# Reading a minibinder's interface with a YopX domain

The surface covered by the starting binder ran across several strands of the target and the loops beside them. It offered methionine and aromatic side chains to pack against, a few charged groups, and exposed backbone for hydrogen bonding. The target was a YopX protein domain-containing protein from Gammaproteobacteria, and the binder was a helical miniprotein of 93 residues.

Target sequence: MFDLVDIVEAFEQPYKMECVLIADQVFKGDRNQHRQEAGQIGSKHDAYFNAKHFNSYVGRFMYMNNEVARSGDKIIIREYGFGEIIWDKETNILKAVHYGTSIDREMHYSCKKI

Starting binder: MNFYGLTEEEAVNLGVKKTFRILKGVKGVSEEKARKGALIYRDLALEKLTEDIPKDPFIFYEESKEEIKKRYPNLSEEVVKVLAKHLERLFHQ

Modelled complex:
Amino acid sequence: MFDLVDIVEAFEQPYKMECVLIADQVFKGDRNQHRQEAGQIGSKHDAYFNAKHFNSYVGRFMYMNNEVARSGDKIIIREYGFGEIIWDKETNILKAVHYGTSIDREMHYSCKKI
Amino acid sequence: MNFYGLTEEEAVNLGVKKTFRILKGVKGVSEEKARKGALIYRDLALEKLTEDIPKDPFIFYEESKEEIKKRYPNLSEEVVKVLAKHLERLFHQ
């Protein structure tokens, strides 16, 4: 028997969150031209984490056409070819993997639900 | 717009390559269809470099999707989504 409360939490949307950027790592692209499009470490960003809708976002990074998965305390929103958001409910860390045209990056945020 | 050290032409060309690679992974899309789709992306990207585009990436994506459906009615929904998303990634990265 599946846990109805867990299903409702996974699909009750949107989670509105306030997120603080704690890491921004470029892993593909011209690192000498790295720009702080994610913001400075410590900056605050709005996030909407929406497993039922077309879009979720953190700051200016938008994810659409999502697959949704759950792995323990993690809720994962994937957009094939474009990245993923991994929300860890236990640690309150949100990891955003972004595949851009010119740059691939991974951002970590410390988030709280509002 | 930020192209992370690339010129507009270089960024569009990189987007063409990425679009082609993703389209080849779409079920039911042949290499020839993927190539044609990537060239449609290129043409649209070049047009949009000279236009005012929506500042909201969601609005830009949805308008691009509807434009592509109208101009290229034979493209599958999955291909249209890929094209619009790569345009969004170019202009709102």

All structures and binding outcomes here came from computation, and none was measured. Each mutant was built on the best design so far, called the working design, and compared with it.

## The binder's ends and the target's loops

The Y4K+F58W+V82A mutant showed greatly reduced predicted binding. The binder's Tyr4, in the N-terminal loop, had packed against the target's Arg35, Glu37, Ser102 and Ile103. Its Phe58, on helix 3, had rested on the target's Asn55, Met62 and Met64, while its Val82 only grazed the target. Losing one ring and enlarging another may have disturbed both patches, but the mutant could not be placed reliably, so its contacts were unknown.

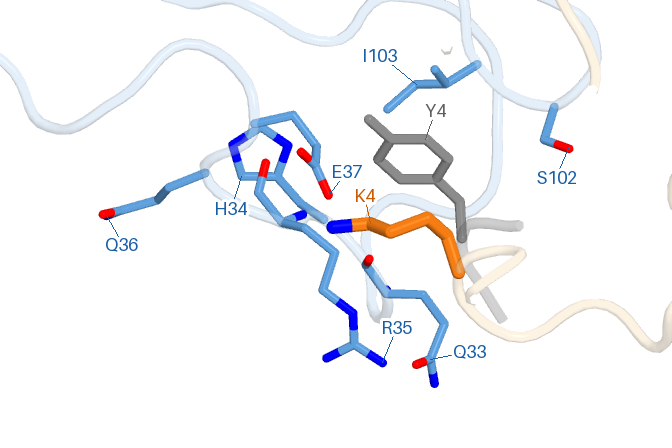
Y4K laid onto the earlier pose near the target's Arg35, Glu37, Ser102 and Ile103, with the old side chain gray, the new one orange and target residues blue. The close-ups each come from a single predicted structure, whose polar contacts are dashed; the text follows the consensus of the predictions, so the two can differ.

According to the model, L14N+I22K+Q93V likely diminished binding severely. Leu14 and Ile22, on the binder's helix 1, had been marginal contacts. Its terminal Gln93, however, had hydrogen-bonded to the target's Thr101 and Ser102, which a valine side chain cannot do. That was one plausible cause, though no dependable pose emerged to check it.

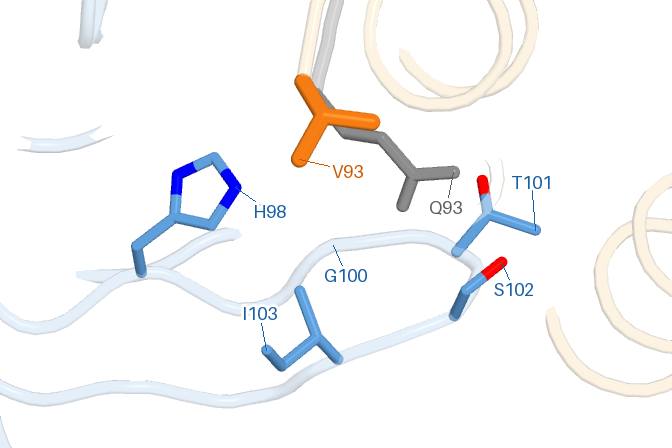
Q93V overlaid on the earlier pose beside the target's Thr101, Ser102 and Ile103.

The predicted interaction suffered badly with L6Y+K18L+E88L, and the pose became uncertain. The binder's Lys18 had reached from helix 1 to the backbone of the target's Gly100 and Thr101. Lysine's amine suits exposed carbonyls, whereas leucine offers them no hydrogen bond. The other mutations altered the binder's Leu6, which brushed the target's Ser102, and Glu88, which lay against the target's Met62.

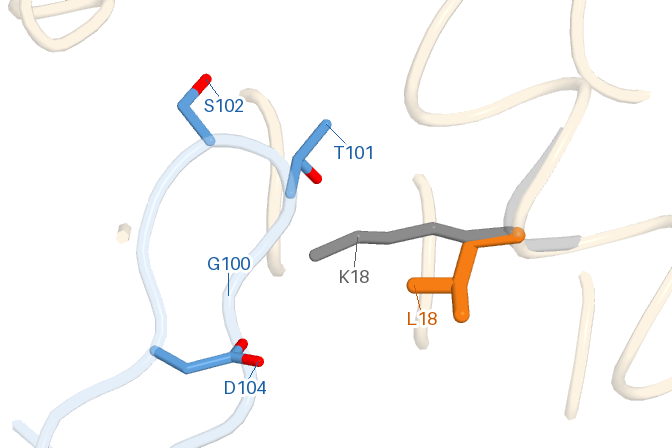
K18L superimposed on the earlier pose near the target's Gly100 and Thr101.

F3H+E62F+Q93H fell far short of the working design in modelled binding, with no trustworthy pose. The binder's Phe3 had only skimmed the target's Ser102, and its Glu62 had no stable contact. Histidine can form hydrogen bonds, but its rigid ring may not have reproduced those of the binder's flexible Gln93.

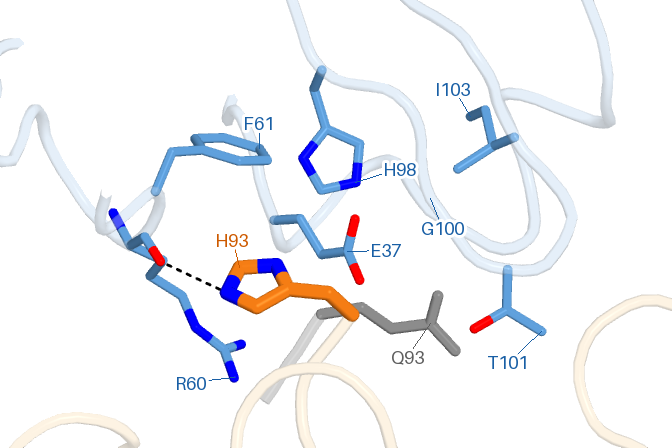
Q93H among the target's Arg60, Phe61, His98, Thr101 and Ile103.

## Helix 3 and its neighbours on the target's strands

For K65D alone, the computed verdict was much worse. The binder's Lys65, on helix 3, had made no lasting contact, so the contacts did not explain why the pose became unreliable. Charge reversal, or aspartate's poor fit in helices, might have unsettled the binder itself.

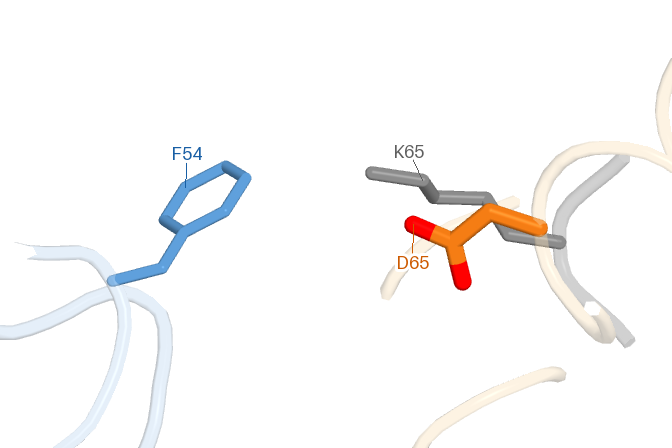
K65D laid onto the earlier pose, with the target's Phe54 nearby.

N2F+L14E+F58K showed sharply reduced predicted binding and no clear pose. The binder's Asn2 had hydrogen-bonded to the target's Glu37, which phenylalanine's side chain could not do. F58K brought a charge to a position facing the target's greasy Met62 and Met64, and L14E added another at the interface edge. Their separate effects were unresolved.

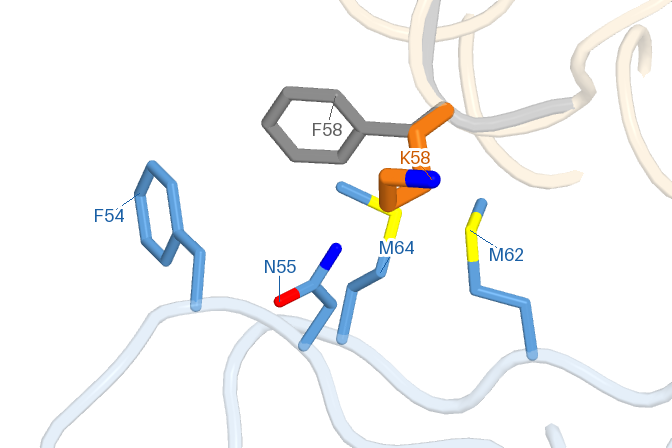
F58K overlaid on the earlier pose against the target's Asn55, Met62 and Met64.

The model suggested that Y4H+F58Y+R89N likely weakened binding a great deal. Arg89, on the binder's helix 4, had hydrogen-bonded to the backbone of the target's Met62, Phe82 and Tyr99 while packing against Phe82 and His98. Asparagine was probably too short to span those sites. Two of the binder's packing rings also changed, however, and the resulting pose was doubtful.

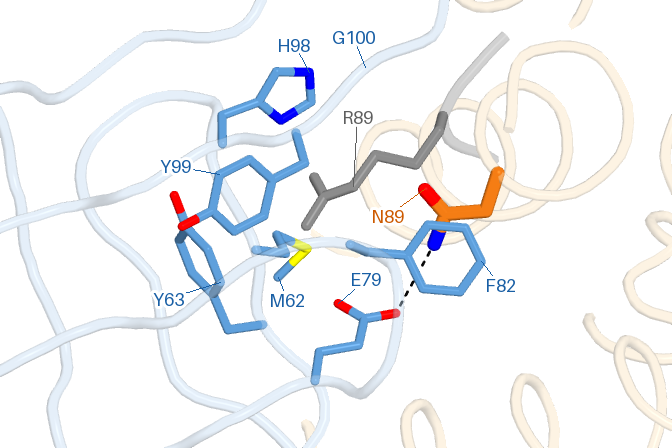
R89N with the target's Met62, Phe82, His98 and Tyr99.

## Helices 1, 2 and 4 and the target's central patch

With F3Y+L14V+G25Y, the modelled interaction suffered heavily and no convincing placement remained. The binder's Phe3 and Leu14 had been peripheral, and its Gly25 had no regular partner, so the contacts explained little. A bulky tyrosine in place of glycine may have strained the binder's fold.

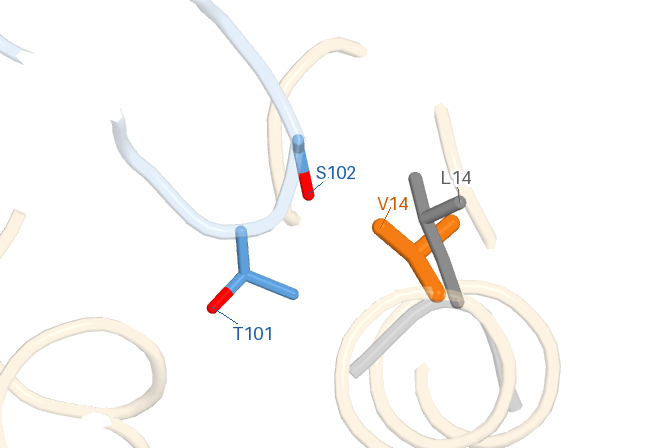
L14V superimposed on the earlier pose near the target's Thr101 and Ser102.

F3Y+I22T+K85A underperformed the working design by a wide predicted margin. The binder's Lys85, on helix 4, had formed a salt bridge with the target's Glu79, hydrogen-bonded to the Met62 backbone and leaned on Phe82. Alanine lacks both the reach and the charge, making it a likelier culprit than the two peripheral mutations. No reliable pose was available to confirm this.

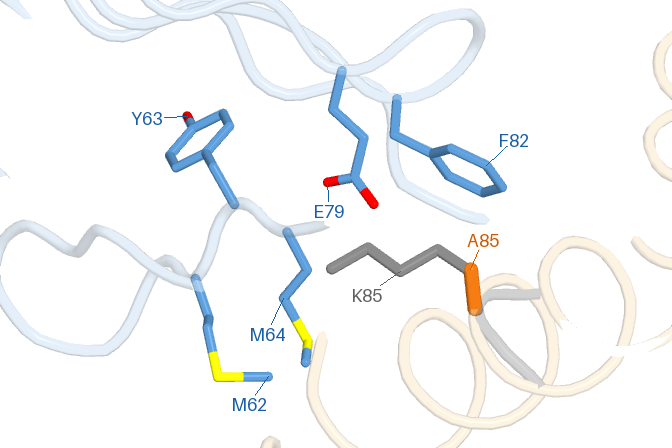
K85A laid onto the earlier pose beside the target's Met62, Glu79 and Phe82.

The computed verdict on T50S was worse. The binder's Thr50 sat on helix 2 without a persistent target contact, and serine removed only a methyl group. The pose nevertheless became uncertain, for reasons the contacts did not reveal.

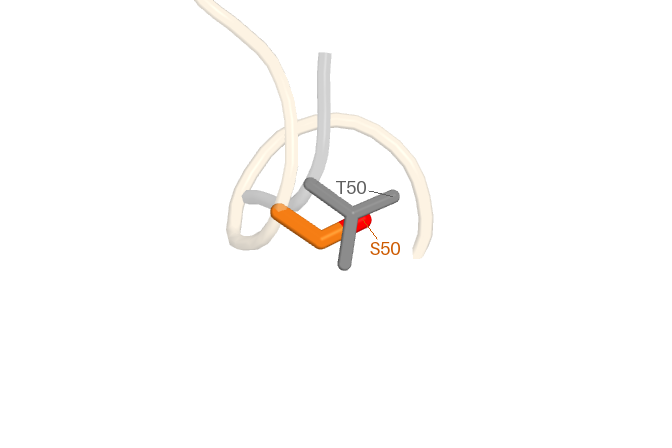
T50S, with no target residue close enough to draw.

L14D+E62L+R89Y showed far lower predicted binding, without a settled pose. The binder's positions 14 and 62 had contributed little direct contact, which pointed tentatively to Arg89. Tyrosine could offer packing, but its single hydroxyl was an unlikely substitute for a guanidinium group bonding to several stretches of target backbone.

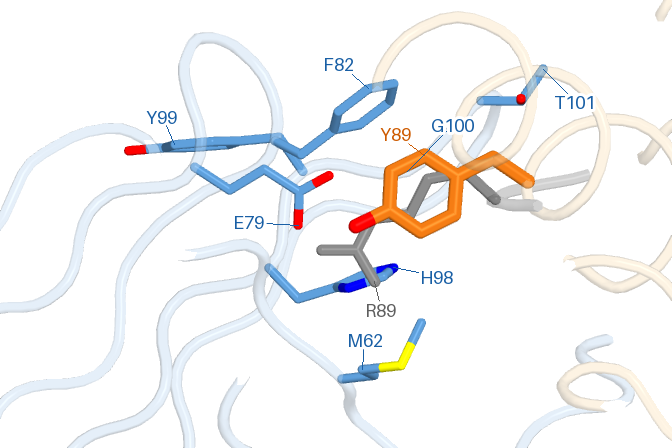
R89Y among the target's Met62, Glu79, Phe82, His98 and Tyr99.

By the model's account, K18L+E62Q+K85E likely diminished binding drastically. Alongside a mild change at the binder's noncontacting Glu62, it removed both lysines that bonded to the target. The binder's new Glu85 would also have faced the target's Glu79, turning attraction into repulsion. This remained an inference, because the mutant's placement was unreliable.

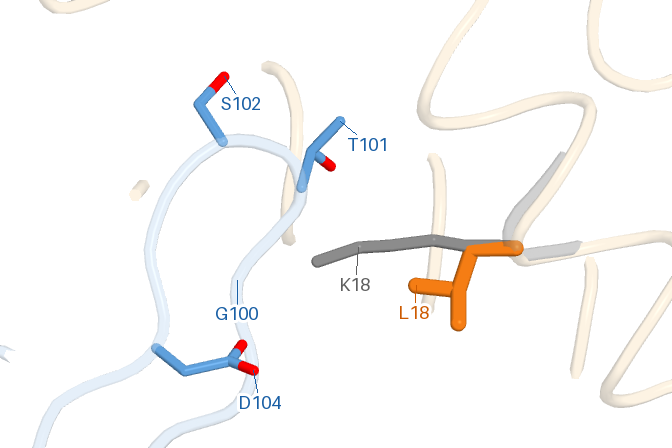
K18L overlaid on the earlier pose next to the target's Gly100 and Thr101.

## Around the target's Thr101 and Phe82

The predicted interaction suffered with K65R+V82A+L90Q. The binder kept its positive charge at position 65 and lost some bulk at the marginal position 82. Its Leu90, on helix 4, had packed against the target's Thr101 and made a backbone hydrogen bond to it. Polar glutamine may have covered that threonine less well, though the pose was too uncertain to tell.

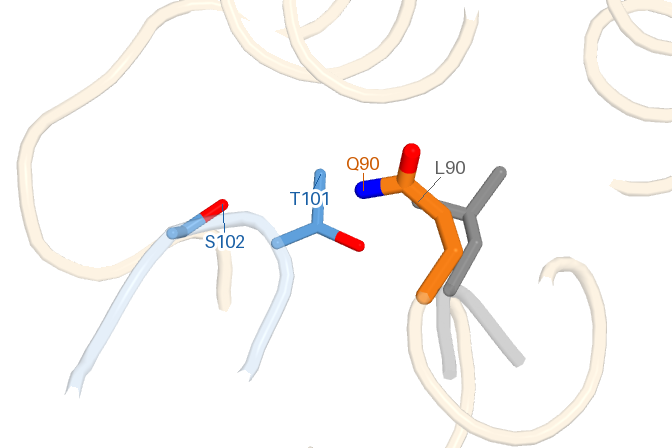
L90Q beside the target's Thr101 and Ser102.

L14E+T19S+L90F outperformed the working design in predicted binding and replaced it. The binder's Phe90 still packed against the target's Thr101, though without the backbone hydrogen bond. Its Glu14 grazed that threonine, and Ser19, like the threonine it replaced, had no consistent partner.

Nearby, the binder's Lys18 left the target's Thr101 and packed against Phe82. The binder's Tyr4 gave up the target's Glu37 for a backbone-to-backbone bond with Asp30, and its Leu6 settled against the target's Ser102. The larger ring may have helped reseat the interface, but no mutation could be credited separately. Glu14 had also appeared in the N2F+L14E+F58K mutant, a reminder that a poor combination does not condemn each member.

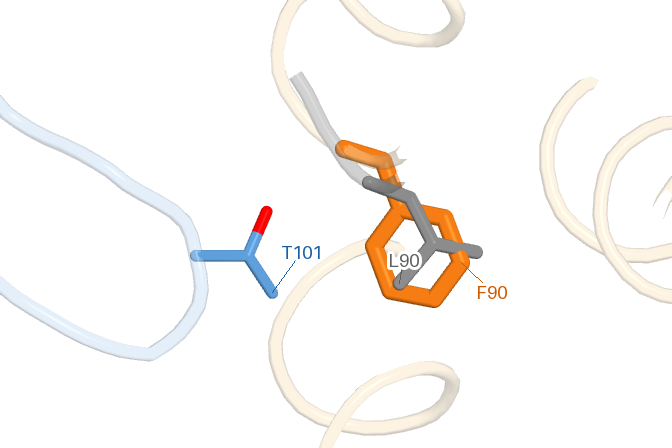
L90F next to the target's Thr101.

For F3Y+A11M+K18A, the modelled verdict was worse. The binder's new Met11 packed against the target's Ser102, and its Lys81 picked up the target's Tyr80. But its Ala18 lost the lysine's packing on the target's Phe82 and its bonds to the Tyr99 and Gly100 backbone. The binder's N-terminal loop also loosened: position 3 lost its backbone bond to the target's Ser102, Asn2 let go of Glu37, and Tyr4 lost its bond to Asp30. The added packing apparently could not repay these losses.

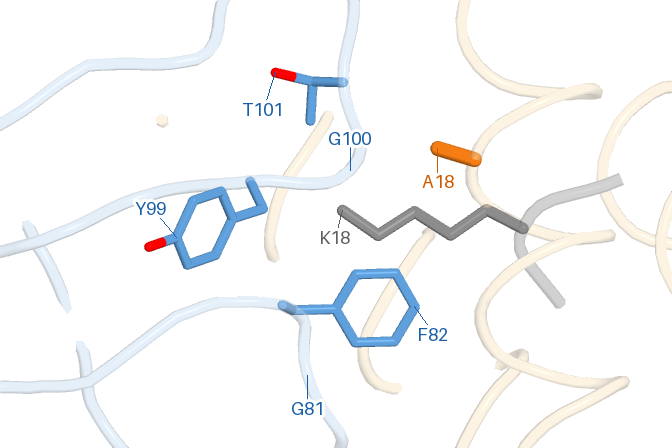
K18A near the target's Phe82, Tyr99 and Gly100.

The H86M mutant showed greatly improved predicted binding and became the working design. On the binder's helix 4, His86 had packed against the target's Phe82 and hydrogen-bonded to Thr101. Methionine kept only the packing. Its flexible, nonpolar side chain probably fitted the aromatic ring better and avoided the cost of burying a polar group.

The binder's Lys18 meanwhile shifted from the target's Tyr99 and Gly100 backbone to that of Gly81. Its Asn2 and Asp56 gained bonds to the target's Gln33 and Tyr57, respectively, while its Phe3 lost the bond to Ser102. Because the mutation came alone, the gain could be assigned to it.

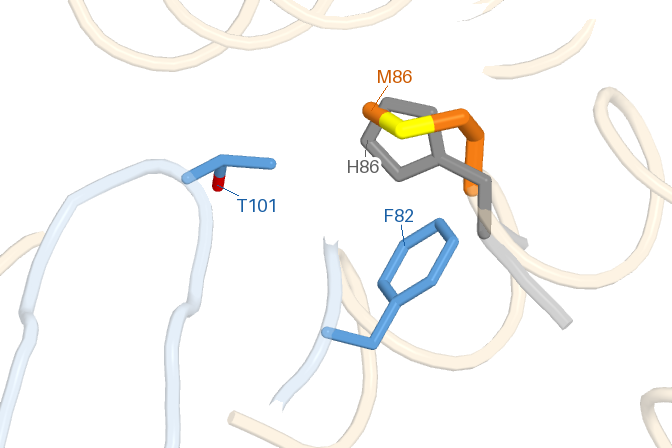
H86M with the target's Phe82 and Thr101.

The model indicated that M1Q+L6M+I22L likely enhanced binding, and all three mutations were carried forward. The binder's Gln1 now brushed the target's His34, while Met6 and Leu22 preserved packing on the target's Ser102 and Phe82, respectively. The binder's Tyr4 added packing on the target's Asp30, and its Asn2 lost the bond to Gln33. A better fit between similar nonpolar shapes was a plausible reason, although no mutation was isolated.

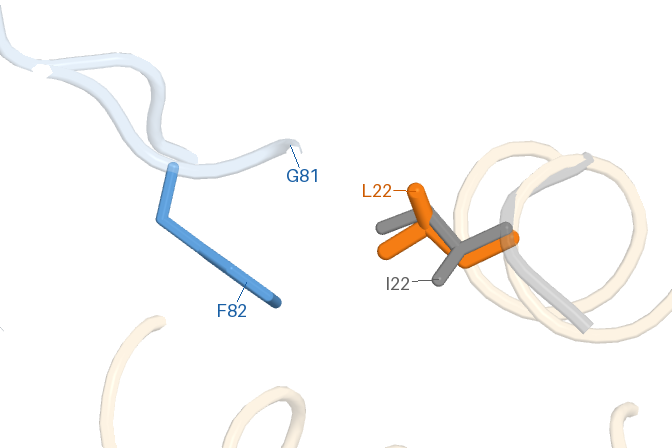
I22L beside the target's Gly81 and Phe82.

## The edges of the interface

The predicted interaction was essentially unaffected by L46K, which was not kept. Neither leucine nor lysine at this position on the binder's helix 2 held a contact with the target, consistent with a site that tolerated a charge.

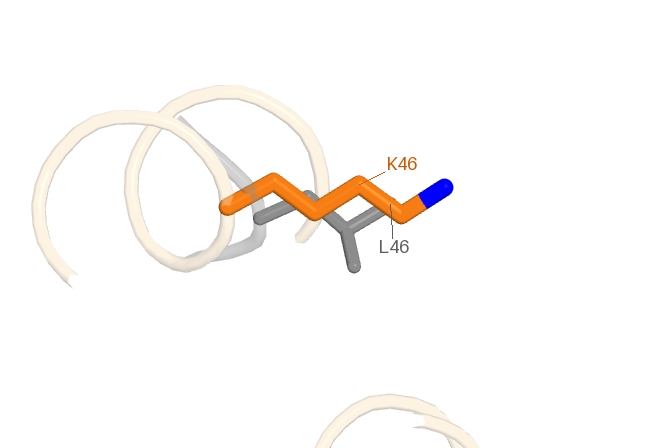
L46K, with no target residue near enough to show.

E66K+E78K+H92F roughly paralleled the working design in computed binding and was set aside. Both charge reversals fell at binder positions without stable target contacts. On helix 4, Phe92 traded the histidine's backbone bond to the target's Arg60 for light contact with Arg60, Phe61 and His98. The binder's Tyr61 also gained packing on the target's Met62. These small changes may have cancelled out.

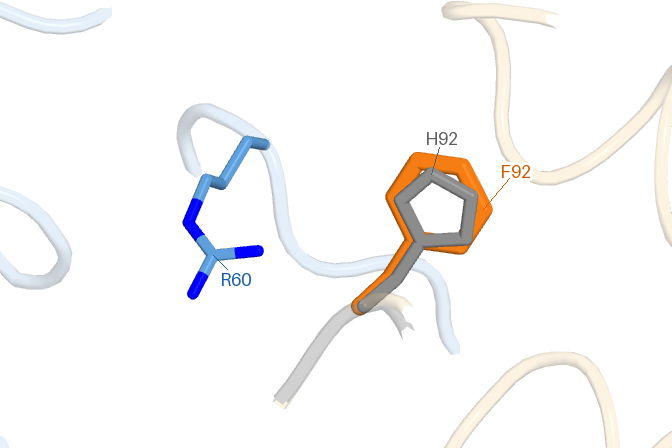
H92F near the target's Arg60.

## What this surface asked of a binder

The best design carried M1Q+L6M+L14E+T19S+I22L+H86M+L90F. It had a confidently modelled interface and far better predicted binding than the start.

Final binder: QNFYGMTEEEAVNEGVKKSFRLLKGVKGVSEEKARKGALIYRDLALEKLTEDIPKDPFIFYEESKEEIKKRYPNLSEEVVKVLAKMLERFFHQ

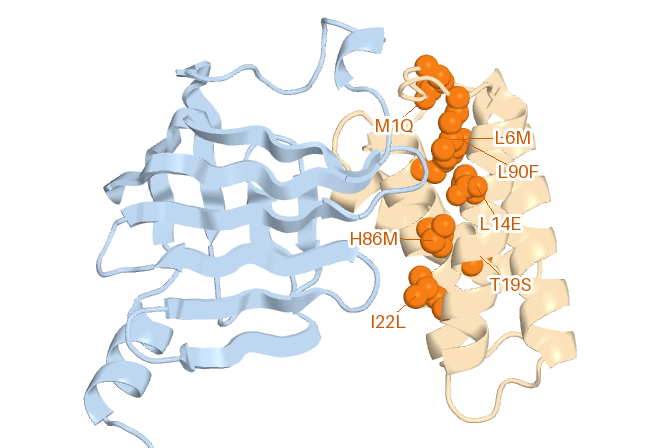
The final complex, with the target pale blue, the binder pale orange and side chains that differ from the start as orange spheres.

The predictions favored nonpolar cover for the target's Phe82, most clearly from methionine at binder position 86, with Leu22 alongside. The binder's Phe90 covered the target's Thr101. Its Pro57, Phe58 and Tyr61 packed on the target's Met62 and Met64, and its Tyr4 and Met6 lay against the target's Ser102.

Around that packing, the models favored long polar side chains that could reach target backbone: the binder's Lys18, Lys85, Arg89 and Gln93. In the final model, Lys85 and Arg89 also formed salt bridges with the target's Glu79, and the binder's Glu14 paired with the target's Lys28.

The predictions argued against removing those four backbone-binding side chains, replacing the binder's Tyr4 or Phe58, or placing an acid opposite the target's Glu79, though that evidence came from combined mutations. They also discouraged treating noncontacting positions as free: L46K was tolerated, but K65D and T50S each lowered predicted binding on its own.